The surface this nanobody covers is rich in glutamate. It spans a helix end and the adjoining loop, with hydrophobic side chains nearby, and extends to a helix near the C-terminus. It belongs to a winged helix DNA-binding protein from Selenomonas.

Target sequence: MIMETLSTPNLSQKFIETLMLIHNNFYRQTKVPIPLNQFGVLMIVLTEEAVSITEISHILKISKQQMTTVIDKLVKNRLVQKQADINDRRRFVITLTPAGKQIIDDQNEIVRKRFTERIQHLTAAEKAKLGDAISNFNSLVEKMFAN

Starting binder: QVQLQESGGGLVQPGSSLRLSCAASGFTFSMYRMHWVRQAPGKGPEWVSIIGAITGRTNYATSVKGRFSISRDNPSKTLYLQMNSLRPEDSAVYYCARGDPGVPFDRGDLSGLAYRGQGTQVTVSS

Backbone model:
């Protein structure tokens, strides 16, 4: 009996193949209506609800000066707004506008609709197996990026 | 199925410390901001604390600021509340709650906090 690979190079190749499967089947046909770096900022703000420019620049590993430029474009296009921090009114946080949230919601809905359509090709047992695989994958990735 | 299970409550004297835990399952823990909420007998629910999903940014209700500390351990999918210098007015059932992305949070309206557990009782009396 051959053990499923424990080698890092083989596992990393399977990971790359997984990324390609997801991209080719769920994201290749979609068009994000804004530059990807701007979309990445919207996703962080969605998750955190409110976040400072310094926090976003740290997460994305982009200089504060460059992040200020990205944020200014998003504010000009009314996709985010600056608000006084509820816990320190001398500081500002970035929050989503309804238009900014709509960009994310539209992209997520495209993915959800395609997933819902394609999962109908699976049996109930296969759907359960896929759910377990996704949950296990997410849990292990969380562990990989823990300190 | 999303599950949250609080533990660590008990009966303690004023000035004591307690550490609450919340075990999470059924969702990708690291992607959600998490909260503690408490409810004393005969009172409405009161927001206590929040910790960010990505940033780890923390905030506290004025009544507990400086005494309570929220933290999370994403590998173990566990949320914590360290409660120091406990007072009788801290007596309540404590709940953890998940903050869903894009759902507004308002300290005066906790309806935006879905998915909370059964709670753990904290009683502070002499």
């Amino acid at each position: 009996m051959i053990m499923e690979t424990l080698s890092t190079p083989n596992l990393s190749q399977k990971f790359i193949e997984t990324l390609m499967l997801i991209h080719n089947n769920f994201y290749r046909q979609t068009k994000v209506p804004i530059p990807l770096n701007q979309f990445g900022v919207l996703m962080i703000v969605l998750t955190e609800e409110a976040v400072s420019i310094t926090e976003i620049s740290h997460i994305l590993k982009i200089s504060k000066q460059q992040m200020t430029t990205v944020i200014d474009k998003l504010v000009k296009n009314r996709l985010v707004q600056k608000q006084a921090d509820i816990n320190d009114r001398r500081r500002f946080v970035i929050t989503l506008t309804p238009a900014g949230k709509q960009i994310i919601d539209d992209q997520n809905e495209i993915v959800r609709k395609r997933f819902t359509e394609r999962i109908q090709h699976l049996t109930a047992a296969e759907k359960a197996k896929l759910g377990d695989a996704i949950s296990n994958f997410n849990s292990l990735v969380e562990k990989m990026f823990a300190n | 199925q999303v599950q949250l299970q609080e533990s660590g409550g008990g009966l303690v004297q004023p000035g004591s410390s307690l550490r609450l835990s919340c075990a999470a399952s059924g969702f990708t823990f690291s992607m959600y901001r998490m909260h503690w909420v408490r409810q004393a007998p005969g009172k409405g629910p009161e927001w206590v604390s929040i910790i960010g999903a990505i940033t780890g940014r923390t905030n506290y209700a004025t009544s507990v600021k400086g005494r309570f500390s929220i933290s999370r351990d994403n590998p173990s999918k566990t949320l914590y509340l360290q409660m120091n210098s406990l007072r009788p007015e801290d007596s309540a059932v404590y709940y953890c709650a998940r903050g869903d992305p894009g759902v507004p949070f308002d300290r005066g309206d906790l309806s935006g906090l879905a998915y909370r557990g059964q709670g753990t009782q904290v009683t502070v009396s002499s």

Numbering runs sequentially along each chain, without an antibody scheme. At the start, the binder's CDR2 loop lies against target Glu48, CDR1 reaches target Glu49 and Glu142, and CDR3 meets target Leu46 and Glu49. All structures and outcomes here come from computed predictions, with no affinity measured. Each trial changes the working design, meaning the best binder so far, and is compared with it.

## Trial 1: CDR2

What does Thr55Lys do?

Prediction: It underperforms in silico. Thr55 hydrogen-bonds to target Glu48 through both backbone and side chain, and rests against target Glu55. Lysine might seem suited to these acids, but the variant cannot be placed reliably. Threonine's compact hydrogen bonding may matter more than added charge.

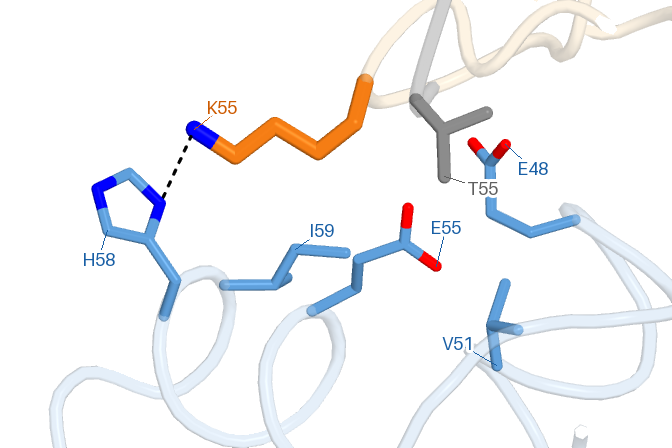
Thr55Lys is shown with the old side chain gray, the new one orange, and target Glu48, Glu55 and their neighbors blue. These views use one predicted model apiece and draw its polar contacts as dashes; a bond that most other predictions lack is treated as absent in the text.

## Trial 2: CDR1 and CDR3

How does Arg33Lys + Pro104Arg fare?

Prediction: It performs about level with the working design. Lys33 preserves arginine's salt bridge to target Glu49, and Arg104, like the proline, only grazes the target. Binder Ile54 loses its packing against target Ile44 and Thr47 at no evident net cost.

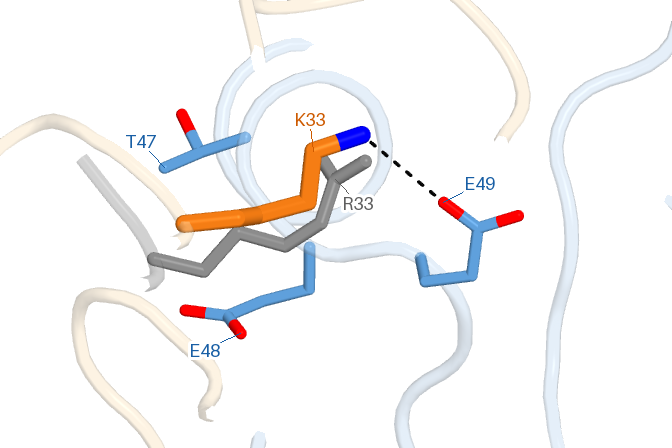
Arg33Lys is shown beside target Thr47, Glu48 and Glu49.

## Trial 3: CDR2 and CDR3

What follows from Thr55His + Phe105Arg?

Prediction: Modelled stability hardly moves. His55 keeps the backbone hydrogen bond to target Glu48, loses the side-chain one, and leans on target Ile59. Arg105 gives up phenylalanine's backbone bond to target Glu49. Gains elsewhere, including a backbone bond from binder Ala53 to target Thr47, may offset the losses.

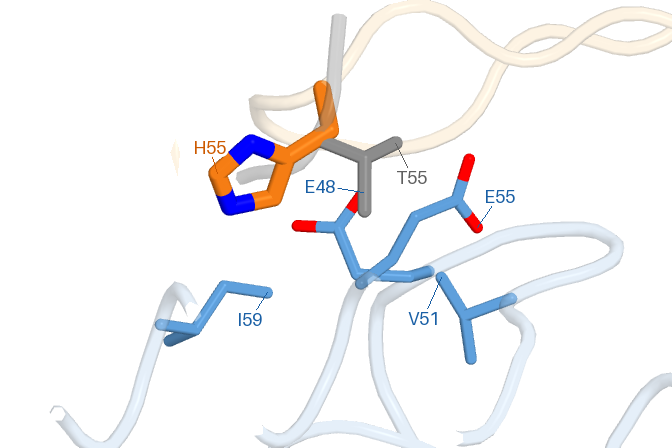
Thr55His is shown among target Glu48, Val51, Glu55 and Ile59.

## Trial 4: CDR3

And Phe105Met on its own?

Prediction: The result is essentially a tie. Both residues hydrogen-bond to target Glu49 through the backbone, which probably explains why a flexible side chain can replace the aromatic ring.

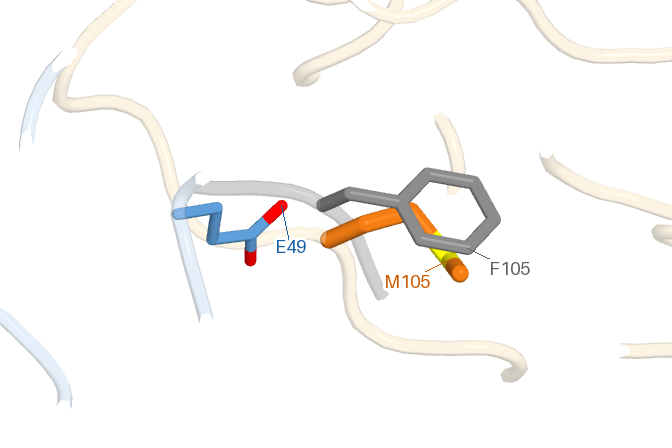
Phe105Met is shown next to target Glu49.

## Trial 5: CDR1

What is the effect of Thr28Val?

Prediction: It is roughly neutral in silico. Valine resembles threonine in shape but has no hydroxyl, so the hydrogen bond to target Asn138 becomes simple packing, while contact with target Glu142 persists. That bond appears dispensable.

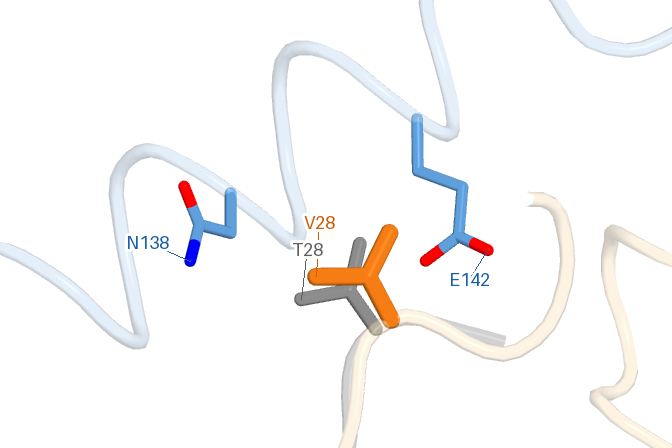
Thr28Val is shown with target Asn138 and Glu142.

## Trial 6: CDR3

What happens with Gly102Tyr?

Prediction: The change is expected to destabilize the complex. Gly102 makes a backbone-to-backbone hydrogen bond with target Leu46, whereas the variant has no dependable modelled position. Glycine's small size and flexibility may be what let the loop approach this helix.

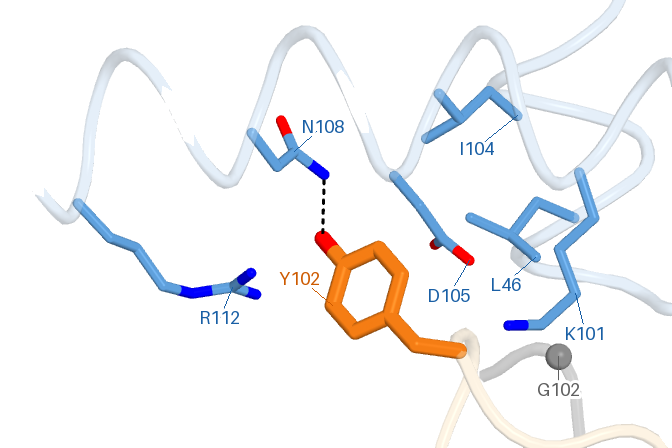
Gly102Tyr is shown with target residues including Leu46, Asp105 and Asn108.

## Trial 7: CDR1

How does the complex respond to Ser30Tyr?

Prediction: The variant underperforms by a wide margin. Ser30 holds target Glu142 with hydrogen bonds from its backbone and hydroxyl. With tyrosine, no convincing arrangement emerges, perhaps because the ring carries its hydroxyl too far out to do the same job.

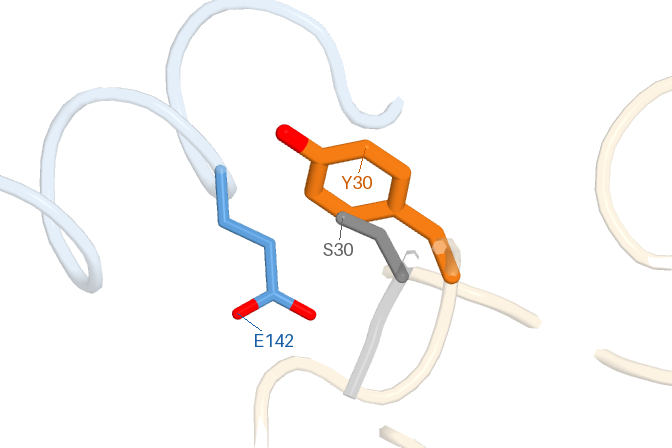
Ser30Tyr is shown beside target Glu142.

## Trial 8: CDR1

What about Ser30Thr?

Prediction: Computed stability stays about the same. Threonine reproduces serine's hydrogen bonds and packing with target Glu142, suggesting that a hydroxyl close to the backbone is what suits this spot.

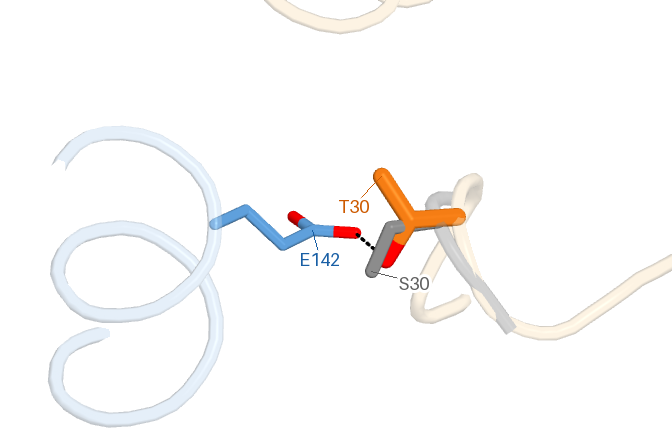
Ser30Thr is shown beside target Glu142.

## Trial 9: a CDR1 pair

Where does Ser30Tyr + Arg33Pro lead?

Prediction: The pair is predicted to destabilize the complex severely. It removes the serine that bonds to target Glu142 and the arginine that pairs with target Glu49, and the binder's placement becomes uncertain. Ser30Tyr alone already does great harm in silico, so proline's share is unknown.

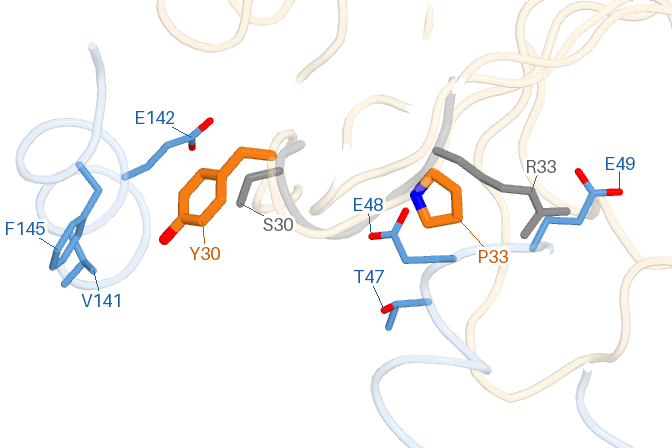
Ser30Tyr + Arg33Pro is shown with target residues including Glu49 and Glu142.

## Trial 10: CDR2

What does Gly52Lys do?

Prediction: It outperforms the working design in silico and is carried forward. Glycine hardly reaches target Glu48, while lysine lies along it and hydrogen-bonds to the backbone of target Glu48 and Ala50. Its length plausibly bridges a gap, bringing an amino group to the carbonyl oxygens there. Meanwhile, binder Arg57 loses a salt bridge to target Asp85 and settles against target Arg91.

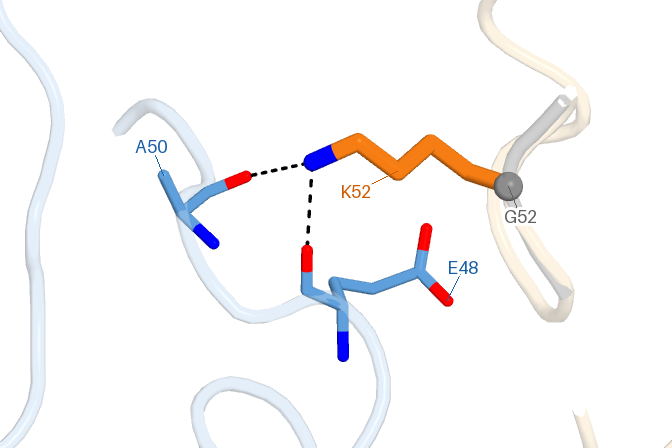
Gly52Lys is shown with target Glu48 and Ala50.

## Trial 11: CDR2

How does Ala53Tyr fare next to Lys52?

Prediction: It underperforms heavily. Alanine's backbone hydrogen bond to target Glu48 gives way to tyrosine packing against target Thr47, and binder Ile54 loses contact with target Ile44. The bulky ring probably displaces a closely fitted loop.

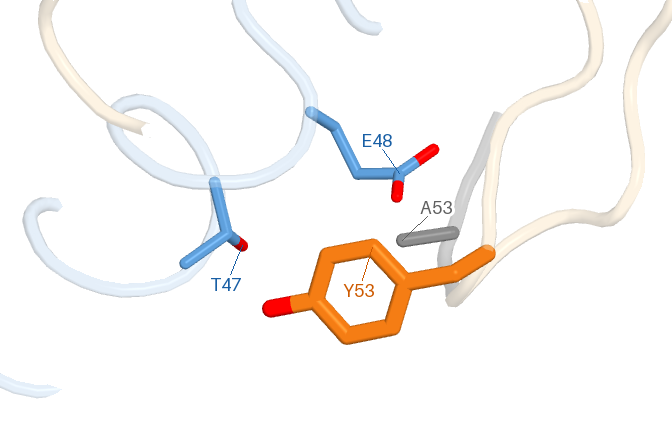
Ala53Tyr is shown beside target Thr47 and Glu48.

## Trial 12: CDR1 and CDR2

What comes of Ser30Asp + Lys52Ile?

Prediction: A large destabilization is expected, and the variant has no trustworthy pose. Aspartate puts a negative charge where serine bonds to target Glu142, and isoleucine cannot make lysine's side-chain bonds to the backbone of target Glu48 and Ala50. Either change, or both, could be responsible.

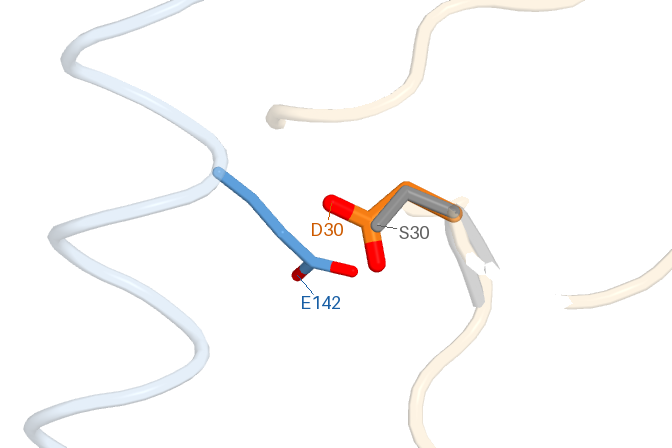
Ser30Asp is shown near target Glu142, with the variant laid onto the earlier design's pose.

## Trial 13: CDR1

How does Ser30Tyr behave now that the binder carries Lys52?

Prediction: It underperforms the working design. This time tyrosine has a modelled position against target Glu142, but it makes none of serine's hydrogen bonds. Packing alone seems a poor substitute for them.

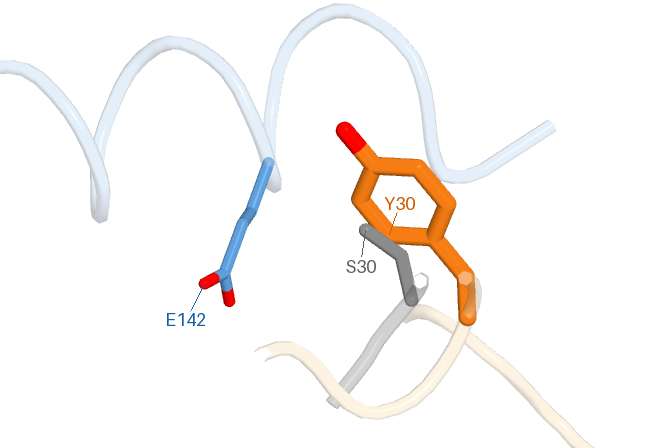
Ser30Tyr is shown next to target Glu142.

## Trial 14: a CDR3 pair

What is the effect of Gly99Thr + Pro104Asn?

Prediction: Together they are predicted to stabilize the complex, and both join the working design. Asn104 sits against target Glu49, which proline only brushes. Position 99 makes no lasting target contact before or after. Replacing a glycine and a proline could also alter the loop's preferred shape, so neither change can take the credit alone.

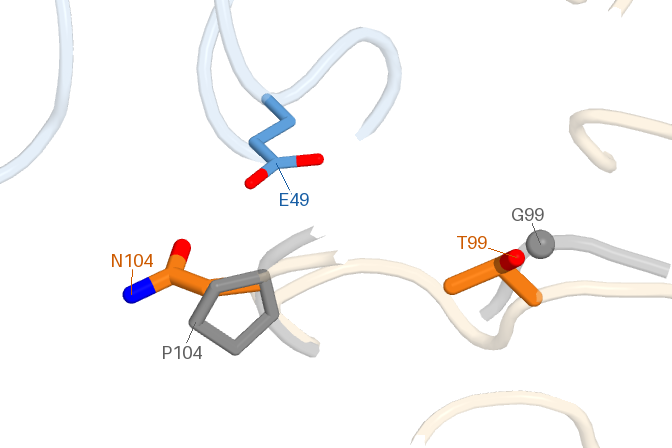
Gly99Thr + Pro104Asn is shown with target Glu49.

## Trial 15: CDR1 and CDR2

What happens with Arg33His + Thr55Arg?

Prediction: The pair underperforms sharply in silico. In the working design, Arg33 forms a salt bridge with target Glu49 and bonds to the backbone of target Thr47, while Thr55 bonds to target Glu48. The variant cannot be positioned with confidence. Histidine, shorter and mostly uncharged, may fail to replace Arg33, and arginine may fit position 55 poorly, as lysine seems to.

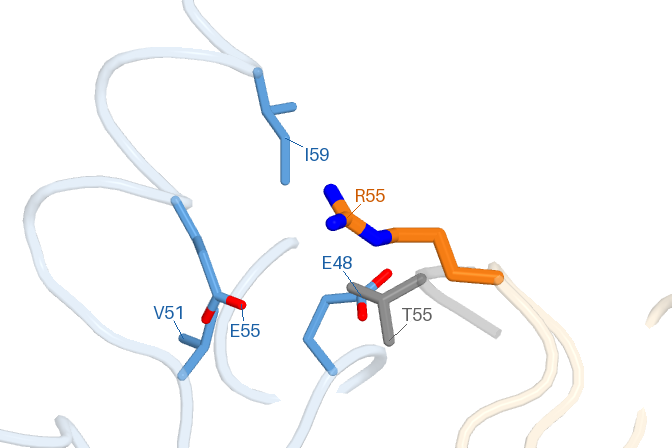
Thr55Arg is shown among target Glu48, Val51, Glu55 and Ile59.

## Trial 16: a CDR2 pair

How does Lys52Arg + Thr55Val compare?

Prediction: These changes destabilize the modelled complex. Arg52 still touches target Glu48 but lacks lysine's bonds to the target backbone. Val55 keeps its backbone bond to target Glu48 and adds packing against target Val51, but has no hydroxyl to offer. Similar charge and shape apparently do not make up for the lost hydrogen bonds, though the changes cannot be separated.

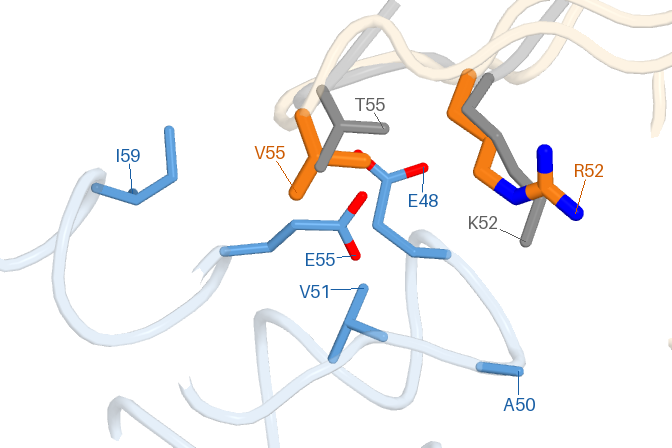
Lys52Arg + Thr55Val is shown with target residues including Glu48, Ala50 and Val51.

## Trial 17: a CDR3 pair

What follows from Gly102Tyr + Phe105Leu?

Prediction: In silico, the variant underperforms. Tyr102 finds a hydrogen bond to target Asn108 but gives up glycine's backbone bond to target Leu46. Leu105 loses the backbone bond to target Glu49, and binder Arg107 no longer bonds to target Asn87. This suggests a shifted loop, and agrees with the earlier result for Gly102Tyr alone.

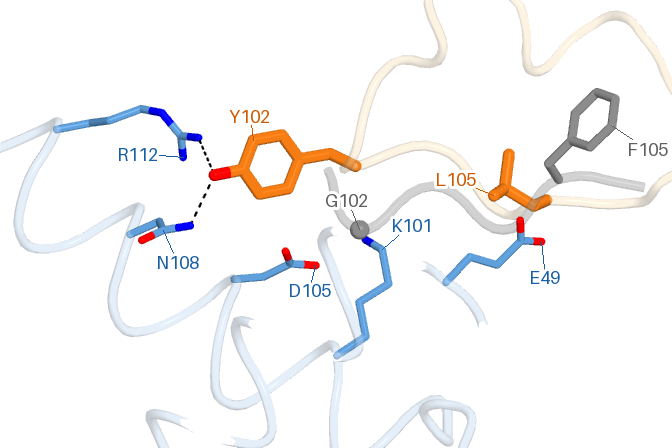
Gly102Tyr + Phe105Leu is shown near target Glu49, Asp105 and Asn108, with the old binder laid onto the new pose.

## The resulting design

The best design overall carries Gly52Lys + Gly99Thr + Pro104Asn. It far outperforms the starting binder in silico, although confidence in its predicted interface is only moderate.

Final binder: QVQLQESGGGLVQPGSSLRLSCAASGFTFSMYRMHWVRQAPGKGPEWVSIIKAITGRTNYATSVKGRFSISRDNPSKTLYLQMNSLRPEDSAVYYCARTDPGVNFDRGDLSGLAYRGQGTQVTVSS

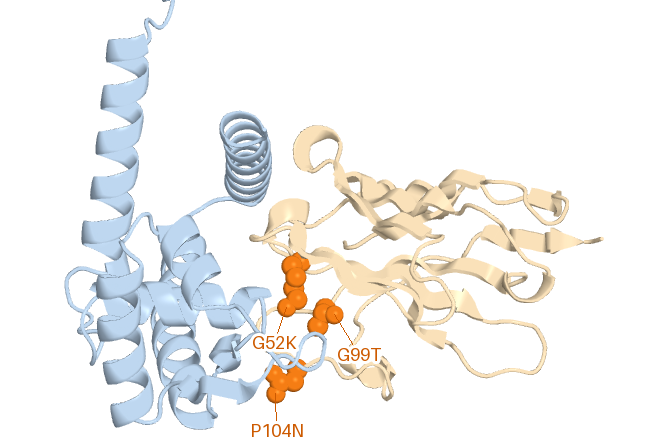
The whole final complex is shown with the target pale blue, the binder pale orange, and the side chains that differ from the start as orange spheres.

## What does this target want from a binder?

The predictions favor well-placed hydrogen bonds around target Glu48, supplied mainly by CDR2. Binder position 52 suits lysine, which reaches the target backbone, and position 53 suits a small residue. Ile54 provides hydrophobic packing against target Ile44 and Ile59. Position 55 suits threonine, with histidine tolerated in one combination.

In CDR1, they favor serine or threonine at position 30 facing target Glu142, and arginine or lysine at 33 facing target Glu49. In CDR3, they favor glycine at 102 beside target Leu46, and Thr99 with Asn104 as a pair. Binder positions 28 and 105 are more forgiving, accepting valine and methionine respectively.

The predictions argue against tyrosine at binder positions 30, 53 and 102, and against lysine at 55. Arginine at 55, aspartate at 30 and replacing Lys52 are also suspect, though tested only alongside other changes. Even on this acidic surface, added positive charge seems to help only where the side chain fits and reaches a specific partner.